# Fitting an antibody to ribosome-binding factor A

How does an antibody grip a surface where oily side chains sit among charged ones? This site on bacterial ribosome-binding factor A poses that problem: exposed aromatic rings on a helix are flanked by acidic and basic residues, and covering the rings risks cutting those charges off from water.

The target: MPADYSRSRRVGELIQRELATLLTREVKDPRLSLISITAVDVTRDMGLAKVFYTVIDVNIDDDKFLEHKNQVQQGLKKASGFLRYELGQRIKLRVVPNLEFRYDESVIHGAQLTQLIDNAVADDKDRHSD

The starting antibody Fv: VH: EVQLQQSGAELVKPGASVKLSCTASGFTEKSPYMHWVKQRPEQGLEWIGRINQGDGDKKYDPKFQGKATITADTSSNTAYLQLSSLTSEDTAVYYCARFSLGQYWGQGTTLTVSS VL: DIVLTQSQKFMSTSVGDRVSVTCKASQNDDNVIAWYQQKPGQSPKALIYSEGPHFSGVPDRFTGSGSGTDFTLTISNVQSEDLAEYFCQQLNNDQITFGGGTKLEIK

Predicted starting complex, target first:
């Protein structure tokens, strides 16, 4: 395995851990609430970190979910320089990658999840009620 | 409630040295850097340097090379600023500060260099 | 090395006004700018990152904007307690730079 490939994976794991702590415990910006970091992919030249995230808010209303998702996306874009600076305070890197936030489209959002749970509860109830 | 508590005011003679202290208390995030800043009336804020308290790495503004020495004692959560060969230009308020999220400044230490 | 210039050393305004404090960086180096308030006899207090989060207890009437080399702190609906000096700072662990400050007086 090339050393650069292994290093970029280790850096991605460090960024994911520290960024999750920043966003969940330390940042007090309403635009950045209820975010979960799902993955961080660092390019081999260490210039860019692709940060995949999802919004934890399980609002059943699709319009309110989309509005919150858009607010988070805008907030992360505006905060990327600040977050990169804070990572540099916590991780000892010669060069801290630029951050590019991407919504993780593979994660089922609240309305879909609620419907799946409701269907499962209904099926289970039918089996046990006889 | 992170607090940076600095040592008291100093009155010293030209040519002497002085050592100022800054003690961190409270629940502090793992930010290893402590910075020192000089403020004179009408001169604004001047960054002196900083120390990484985790590995002892130091950086100084070139203006303060040879004038300032920054050290730290991690067992007491205290950073120090030593100023040598004091002149009237060193009369100022000196702040310790952390420039991470939640940014904190000490209360300042007034140093007066007078004959 | 980056120099931060606050071209207005003094500004005078009235309660209820909207005022803008400017800060210009000498080069575009993906600058991250923080704004500080220093009231007479007190140490500096952090307000806001440019376009980033407010610090705890900072009123919504303080907003930061700008990118590249030009940055602005805007105070809407100025209050008497906003009498202070305002500084910009570039965040960098290897070299910290401050603007010269802007003193805001309230008539």
């Amino acid at each position: 395995m090339p050393a650069d490939y292994s290093r970029s994976r280790r850096v991605g794991e460090l960024i994911q851990r520290e960024l999750a702590t920043l966003l969940t415990r330390e940042v007090k910006d309403p635009r950045l609430s209820l975010i979960s970091i799902t993955a961080v992919d660092v390019t081999r030249d260490m210039g860019l970190a692709k940060v995949f995230y999802t919004v934890i808010d399980v609002n059943i209303d699709d319009d309110k979910f989309l509005e919150h998702k858009n607010q988070v996306q805008q907030g992360l874009k505006k905060a990327s320089g600040f977050l990169r600076y804070e990572l540099g305070q916590r991780i000892k890197l010669r060069v801290v990658p630029n951050l590019e936030f991407r919504y993780d489209e593979s994660v089922i959002h609240g309305a879909q999840l609620t419907q799946l749970i409701d269907n499962a509860v209904a099926d289970d109830k039918d089996r046990h009620s006889d | 409630e992170v607090q940076l508590q600095q040592s008291g005011a100093e009155l010293v003679k030209p040519g002497a040295s002085v050592k100022l202290s800054c003690t961190a208390s409270g629940f502090t995030e793992k930010s290893p850097y402590m910075h020192w800043v000089k403020q004179r009336p009408e001169q604004g804020l001047e960054w002196i340097g900083r120390i990484n308290q985790g590995d002892g790495d130091k950086k100084y503004d070139p203006k303060f090379q040879g004038k300032a020495t920054i050290t730290a004692d991690t067992s007491s959560n205290t950073a120090y600023l030593q100023l040598s060969s004091l002149t009237s230009e060193d009369t100022a308020v000196y702040y310790c500060a952390r420039f991470s999220l939640g940014q904190y400044w000490g209360q300042g230490t007034t140093l007066t260099v007078s004959s | 090395d980056i120099v931060l210039t606050q071209s207005q050393k003094f500004m005078s305004t009235s309660v209820g006004d909207r005022v803008s404090v400017t800060c210009k960086a000498s080069q575009n180096d993906d600058n991250v700018i923080a704004w500080y308030q220093q009231k007479p006899g007190q140490s500096p207090k952090a307000l806001i990152y440019s376009e980033g989060p407010h610090f705890s207890g900072v009123p919504d009437r303080f907003t930061g904007s700008g990118s590249g080399t030009d940055f602005t702190l805007t105070i809407s609906n100025v209050q008497s307690e906003d009498l202070a000096e305002y500084f910009c700072q570039q965040l960098n662990n290897d070299q910290i730079t401050f603007g010269g400050g802007t003193k805001l007086e309230i008539k």

Every structure here is predicted, and every verdict on binding comes from computation on those structures, not from measurement. Binder residues carry H: or L: for the heavy or light chain, and unprefixed residues are the target's. Numbering runs sequentially along each chain, with no antibody numbering scheme.

## Trial 1: arginine at H:32, serine at H:101

We begin with arginine in place of H:Pro32, which grazes Gln89, and serine in place of H:Leu101, which rests against Glu26, Val27 and Phe82 and hydrogen-bonds to Glu86 through its backbone.

This variant is predicted to bind far more weakly than the starting design. No reliable pose emerges. Losing leucine's nonpolar bulk may be responsible, but the swaps are not separated here.

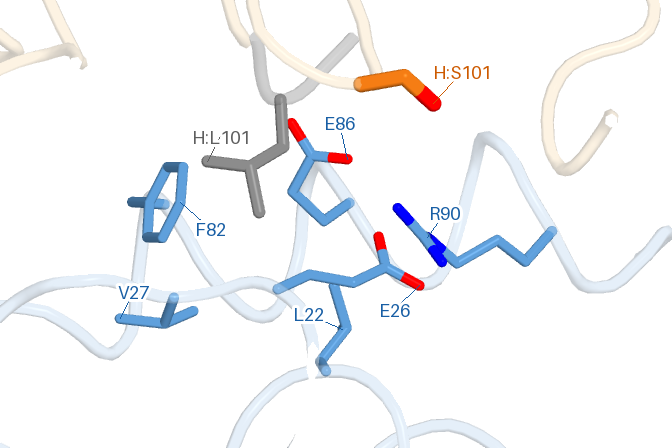
Serine at H:101, laid onto the earlier pose near Glu26, Val27, Phe82 and Glu86, with the old side chain gray, the new one orange and the target blue. Only one of the repeated predictions is pictured each time, with dashes for its possible hydrogen bonds; the discussion ignores those that don't recur across predictions.

## Trial 2: leucine at L:93

Next comes leucine in place of L:Asn93, which only brushes Tyr85, Gly88 and Gln89.

With this swap, the target is predicted to find the binder a tighter partner, making it the running best. Leucine settles against Gly88 and Gln89, while L:Glu51 and L:Gly52 gain backbone-mediated hydrogen bonds with Ala79 and Arg31, respectively. Glycine leaves the helix surface open, which probably suits a nonpolar neighbor.

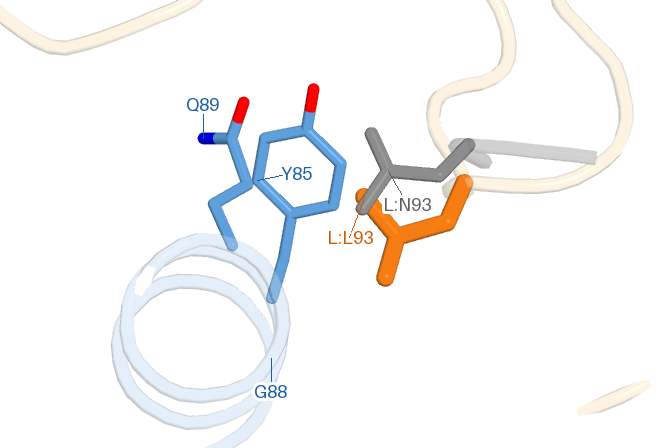
Leucine at L:93 beside Tyr85, Gly88 and Gln89.

## Trial 3: histidine at H:100, leucine at L:32, phenylalanine at L:91

Histidine goes in place of H:Ser100, which hydrogen-bonds to Glu86; leucine in place of L:Val32, which lies against Gly81; and phenylalanine in place of L:Leu91, which contacts Tyr85.

Predicted affinity falls sharply, and the model cannot place the binder confidently. All three side chains grow, so crowding is plausible.

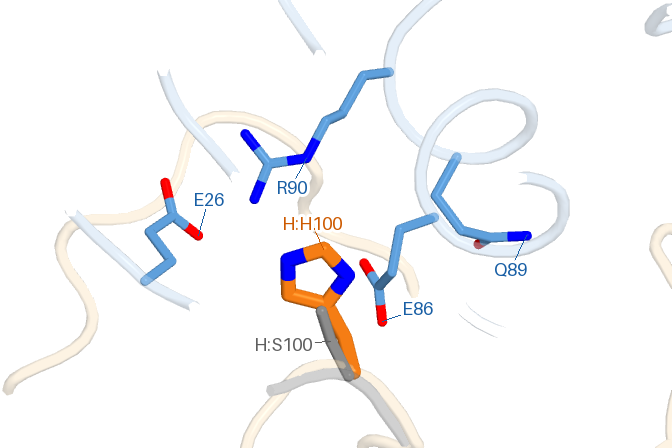
Histidine at H:100 with Glu26, Glu86, Gln89 and Arg90.

## Trial 4: tyrosine at H:100

The only swap is tyrosine in place of H:Ser100, the hydrogen-bond partner of Glu86.

When it is modeled, the complex is greatly destabilized, with no convincing pose. Tyrosine keeps a hydroxyl but carries it on a long, rigid ring that probably does not fit.

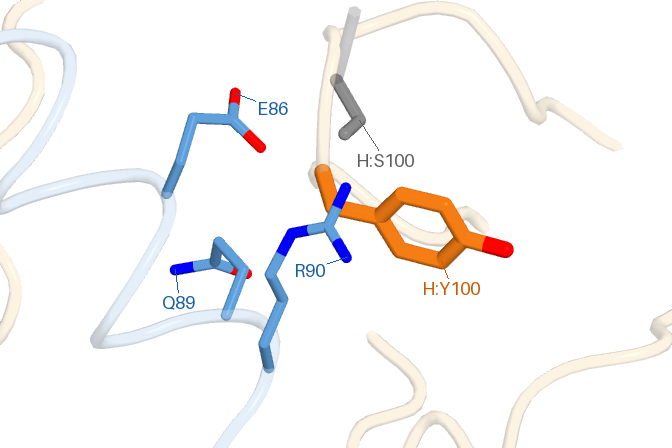
Tyrosine at H:100 with Glu86, Gln89 and Arg90.

## Trial 5: isoleucine at H:101

This trial puts isoleucine in place of H:Leu101, which now touches Leu22, Glu26, Val27 and Phe82 and bonds to Glu86 through its backbone.

Compared with the running best, predicted affinity is essentially unchanged, and leucine stays. Isoleucine covers Glu26, Phe82 and Glu86 and preserves the backbone bond. Similar nonpolar bulk seems sufficient, even without reaching Leu22 and Val27.

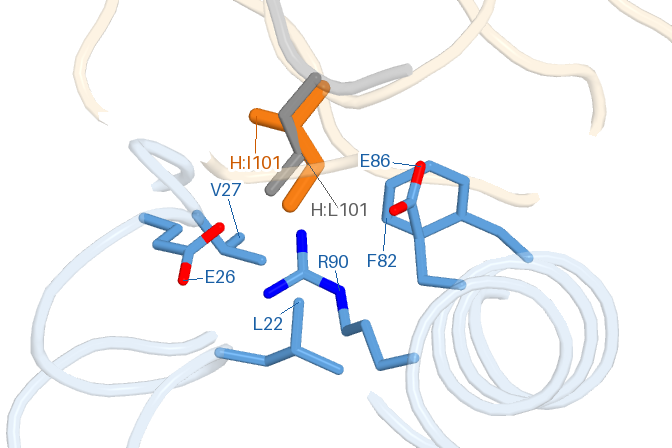
Isoleucine at H:101 among Leu22, Glu26, Val27, Phe82 and Glu86.

## Trial 6: leucine at L:53, valine at L:91, isoleucine at L:93

Leucine goes in place of L:Pro53, which sits against Asp29 and Phe82; valine in place of L:Leu91, on Tyr85; and isoleucine in place of L:Leu93, on Gly88 and Gln89.

This variant is expected to bind far more weakly than the running best, and it finds no dependable pose. All three positions remain nonpolar, so shape or the loss of proline's rigidity may matter.

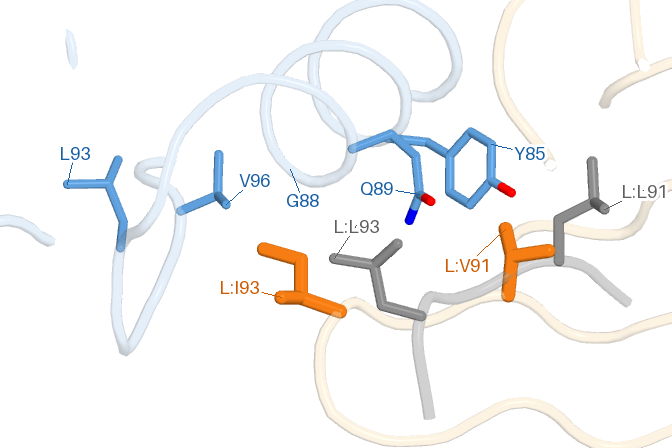
Isoleucine at L:93 and valine at L:91 near Tyr85, Gly88, Gln89 and Val96.

## Trial 7: tryptophan at H:100

Here we have tryptophan in place of H:Ser100, whose hydroxyl bonds to Glu86.

The target is predicted to find this a much looser partner, and the pose is unresolved. Together with tyrosine, this suggests that the position lacks room for rings.

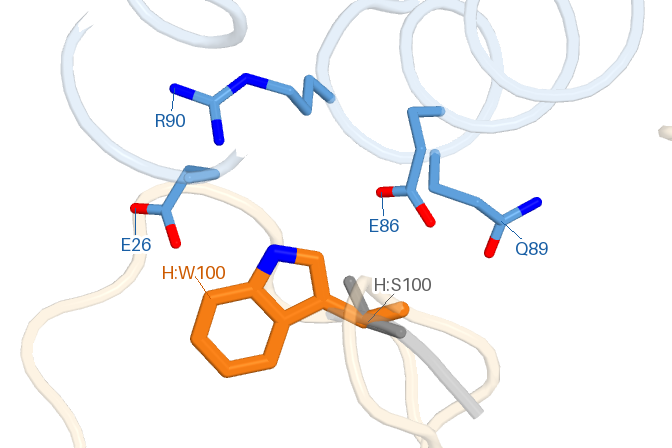
Tryptophan at H:100 with Glu26, Glu86, Gln89 and Arg90.

## Trial 8: glutamate at L:30, valine at L:52, glycine at L:92

Glutamate goes in place of L:Asp30, which has no lasting target contact; valine in place of L:Gly52, whose backbone bonds to Arg31; and glycine in place of L:Asn92, which skims Tyr85.

Computed affinity falls. Valine reaches Ala79 and Phe82, but the Arg31 bond disappears, as does the bond between L:Glu51 and Ala79. The glutamate and glycine make only glancing contacts. The new packing may not repay the lost bonds in this pose.

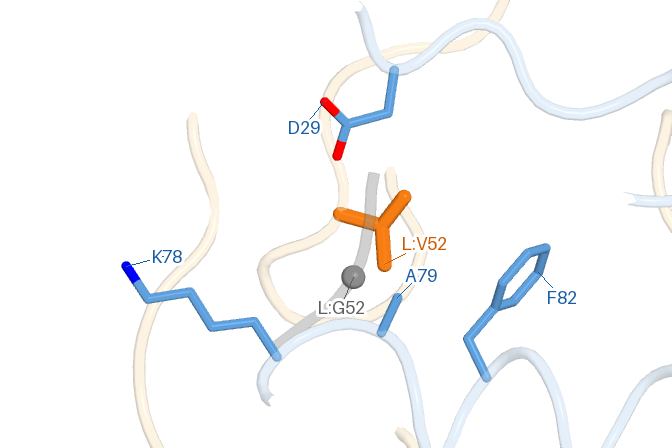
Valine at L:52 near Asp29, Lys78, Ala79 and Phe82.

## Trial 9: arginine at H:32, asparagine at H:55

This trial pairs arginine in place of H:Pro32, at the edge of Gln89, with asparagine in place of H:Asp55, which forms a salt bridge with Lys92.

The modeled complex is stabilized and becomes the running best. The pose shifts: arginine lies along Gln89 and hydrogen-bonds to the backbone of Gln89 and Arg90, while asparagine merely brushes Lys92, Leu93 and Arg94. H:Tyr33 gains contacts with Tyr85 and Gly88.

These gains apparently outweigh losing the salt bridge and the backbone bonds of H:Phe99, L:Glu51 and L:Gly52. Since arginine is tolerated here, serine becomes the likelier culprit in trial 1.

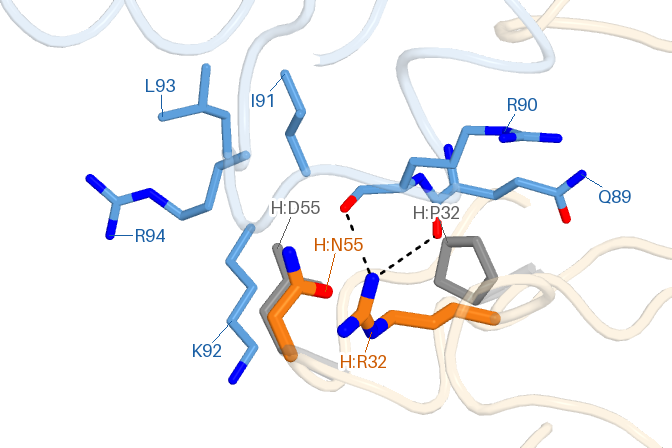
Arginine at H:32 and asparagine at H:55 near Gln89, Arg90 and Lys92, with the old binder laid onto the new pose.

## Trial 10: leucine at H:33, threonine at H:58, glycine at H:100

Leucine goes in place of H:Tyr33, which covers Tyr85, Gly88 and Gln89 and bonds to the Gly88 backbone. Threonine goes in place of H:Lys58, which has no steady contact, and glycine in place of H:Ser100, which now meets Phe82 and Tyr85 as well as bonding to Glu86.

The binder shows a gain in predicted affinity over the running best, and all three swaps carry forward. Leucine retains Tyr85 and Gln89, glycine hardly touches the target, and threonine stays clear. H:Asn55 gains a hydrogen bond to the Lys92 backbone, H:Phe99 gains a backbone bond to Gln89, and L:Val32 meets Phe82. Smaller side chains may let the binder seat better, though no single swap can claim the credit.

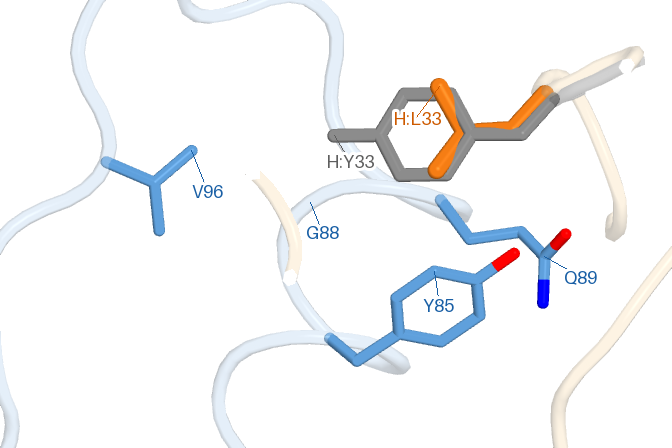
Leucine at H:33 beside Tyr85, Gly88, Gln89 and Val96.

## Trial 11: serine at H:101, aspartate at L:92

Serine goes in place of H:Leu101, which covers Glu26, Phe82 and Glu86, and aspartate in place of L:Asn92, which grazes Arg84 and Tyr85.

This variant is predicted to show weaker binding than the running best. Serine keeps the backbone bond to Glu86 and adds another hydrogen bond, but loses leucine's packing. Aspartate stays peripheral, and L:Asp94 loses its salt bridge with Arg84. Either loss could contribute.

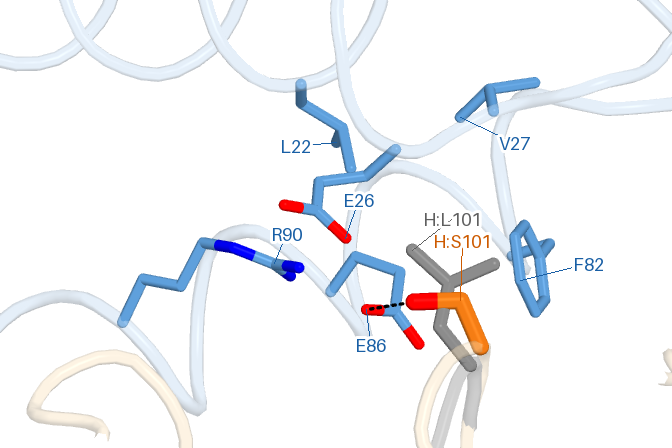
Serine at H:101 among Glu26, Phe82 and Glu86.

## Trial 12: lysine at H:102, aspartate at L:31 and L:52

The swaps are lysine in place of H:Gly102 and aspartate in place of both L:Asn31 and L:Gly52. None of these now touches the target consistently.

The target is predicted to find this a looser partner. Only L:Asp31 comes near, brushing Lys78 and Gly81, so the contacts do not explain the decline.

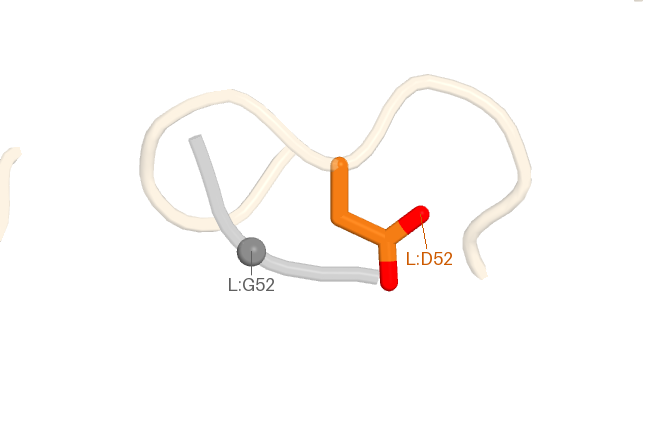
Aspartate at L:52, with no target residue close enough to draw.

## Trial 13: asparagine at H:33 and H:99

Asparagine goes in place of both H:Leu33, which rests on Tyr85 and Gln89, and H:Phe99, which contacts Tyr85 and bonds to Gln89 through its backbone.

Predicted affinity drops steeply, and no trustworthy pose remains. Two polar amides probably make a poor cover for the Tyr85 ring.

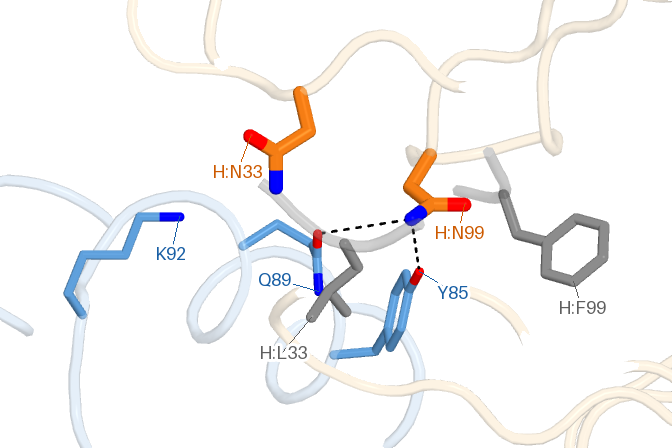
Asparagines at H:33 and H:99 near Tyr85, Gln89 and Lys92.

## Trial 14: serine at H:101, aspartate at L:31 and L:92

Serine goes in place of H:Leu101, on Glu26, Phe82 and Glu86. Aspartate goes in place of both L:Asn31, which makes no steady contact, and L:Asn92, which skims Arg84 and Tyr85.

The modeled complex is destabilized. Serine again trades packing for a hydrogen bond to Glu86, and neither aspartate gains a contact. Every variant with this serine fares worse, which points to the missing leucine, although the swap is never tested alone.

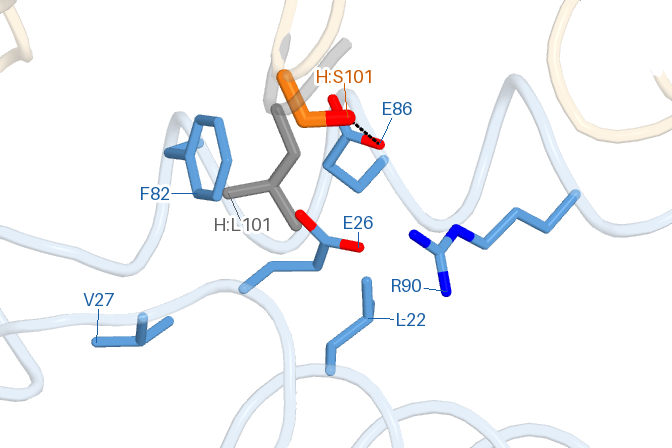
Serine at H:101 with Leu22, Glu26, Val27, Phe82 and Glu86.

## Trial 15: glutamate at L:30

This trial puts glutamate in place of L:Asp30, which now lightly touches Lys77.

Predicted affinity is about level with the running best, so aspartate stays. The longer side chain lies against Lys77 and forms a salt bridge, which may be worth little at the interface's edge, where water competes.

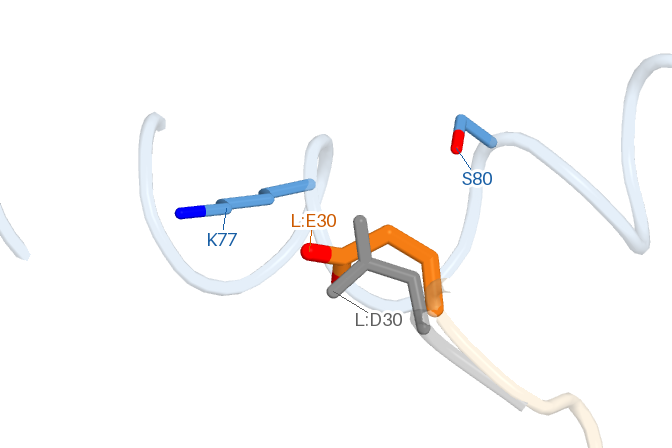
Glutamate at L:30 beside Lys77 and Ser80.

## What this target wants

The overall best is the design from trial 10: VH: EVQLQQSGAELVKPGASVKLSCTASGFTEKSRLMHWVKQRPEQGLEWIGRINQGNGDTKYDPKFQGKATITADTSSNTAYLQLSSLTSEDTAVYYCARFGLGQYWGQGTTLTVSS VL: DIVLTQSQKFMSTSVGDRVSVTCKASQNDDNVIAWYQQKPGQSPKALIYSEGPHFSGVPDRFTGSGSGTDFTLTISNVQSEDLAEYFCQQLNLDQITFGGGTKLEIK

It carries H:Arg32, H:Leu33, H:Asn55, H:Thr58, H:Gly100 and L:Leu93. It is predicted to bind far better than the start, though its modeled interface is only moderately confident.

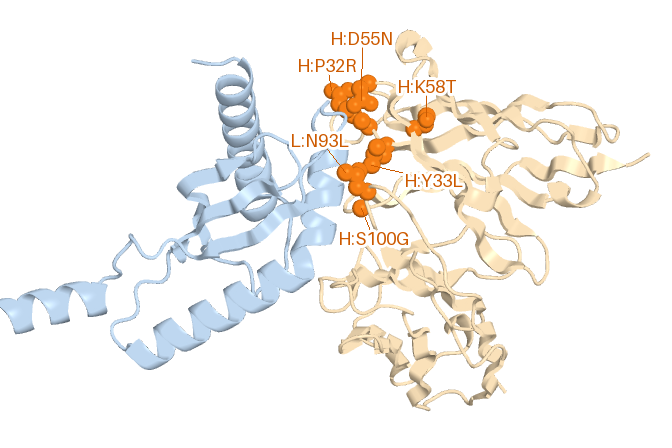
The final complex, with the target pale blue, the binder pale orange and side chains that differ from the start as orange spheres.

The predictions favor a largely nonpolar cover for Phe82 and Tyr85. H:Leu33, H:Phe99 and L:Leu91 surround Tyr85, with H:His35 supplying a hydrogen bond, while L:Val32, L:Tyr49 and leucine or isoleucine at H:101 meet Phe82. Leucine at L:93, against Arg84, Tyr85, Gly88 and Val96, is the one gain traced to a single swap.

Around that core, the favored design uses H:Arg32 and H:Asn55 to hydrogen-bond to the target's backbone at Gln89, Lys92 and Leu93. Acidic side chains pair with basic ones: L:Glu51 with Arg31 and Lys78, and L:Asp94 with Arg84.

The models favor keeping H:100 tiny, as glycine or serine, and avoiding rings there. They also argue against small polar replacements for the nonpolar core, and show no benefit from adding charges around the rim.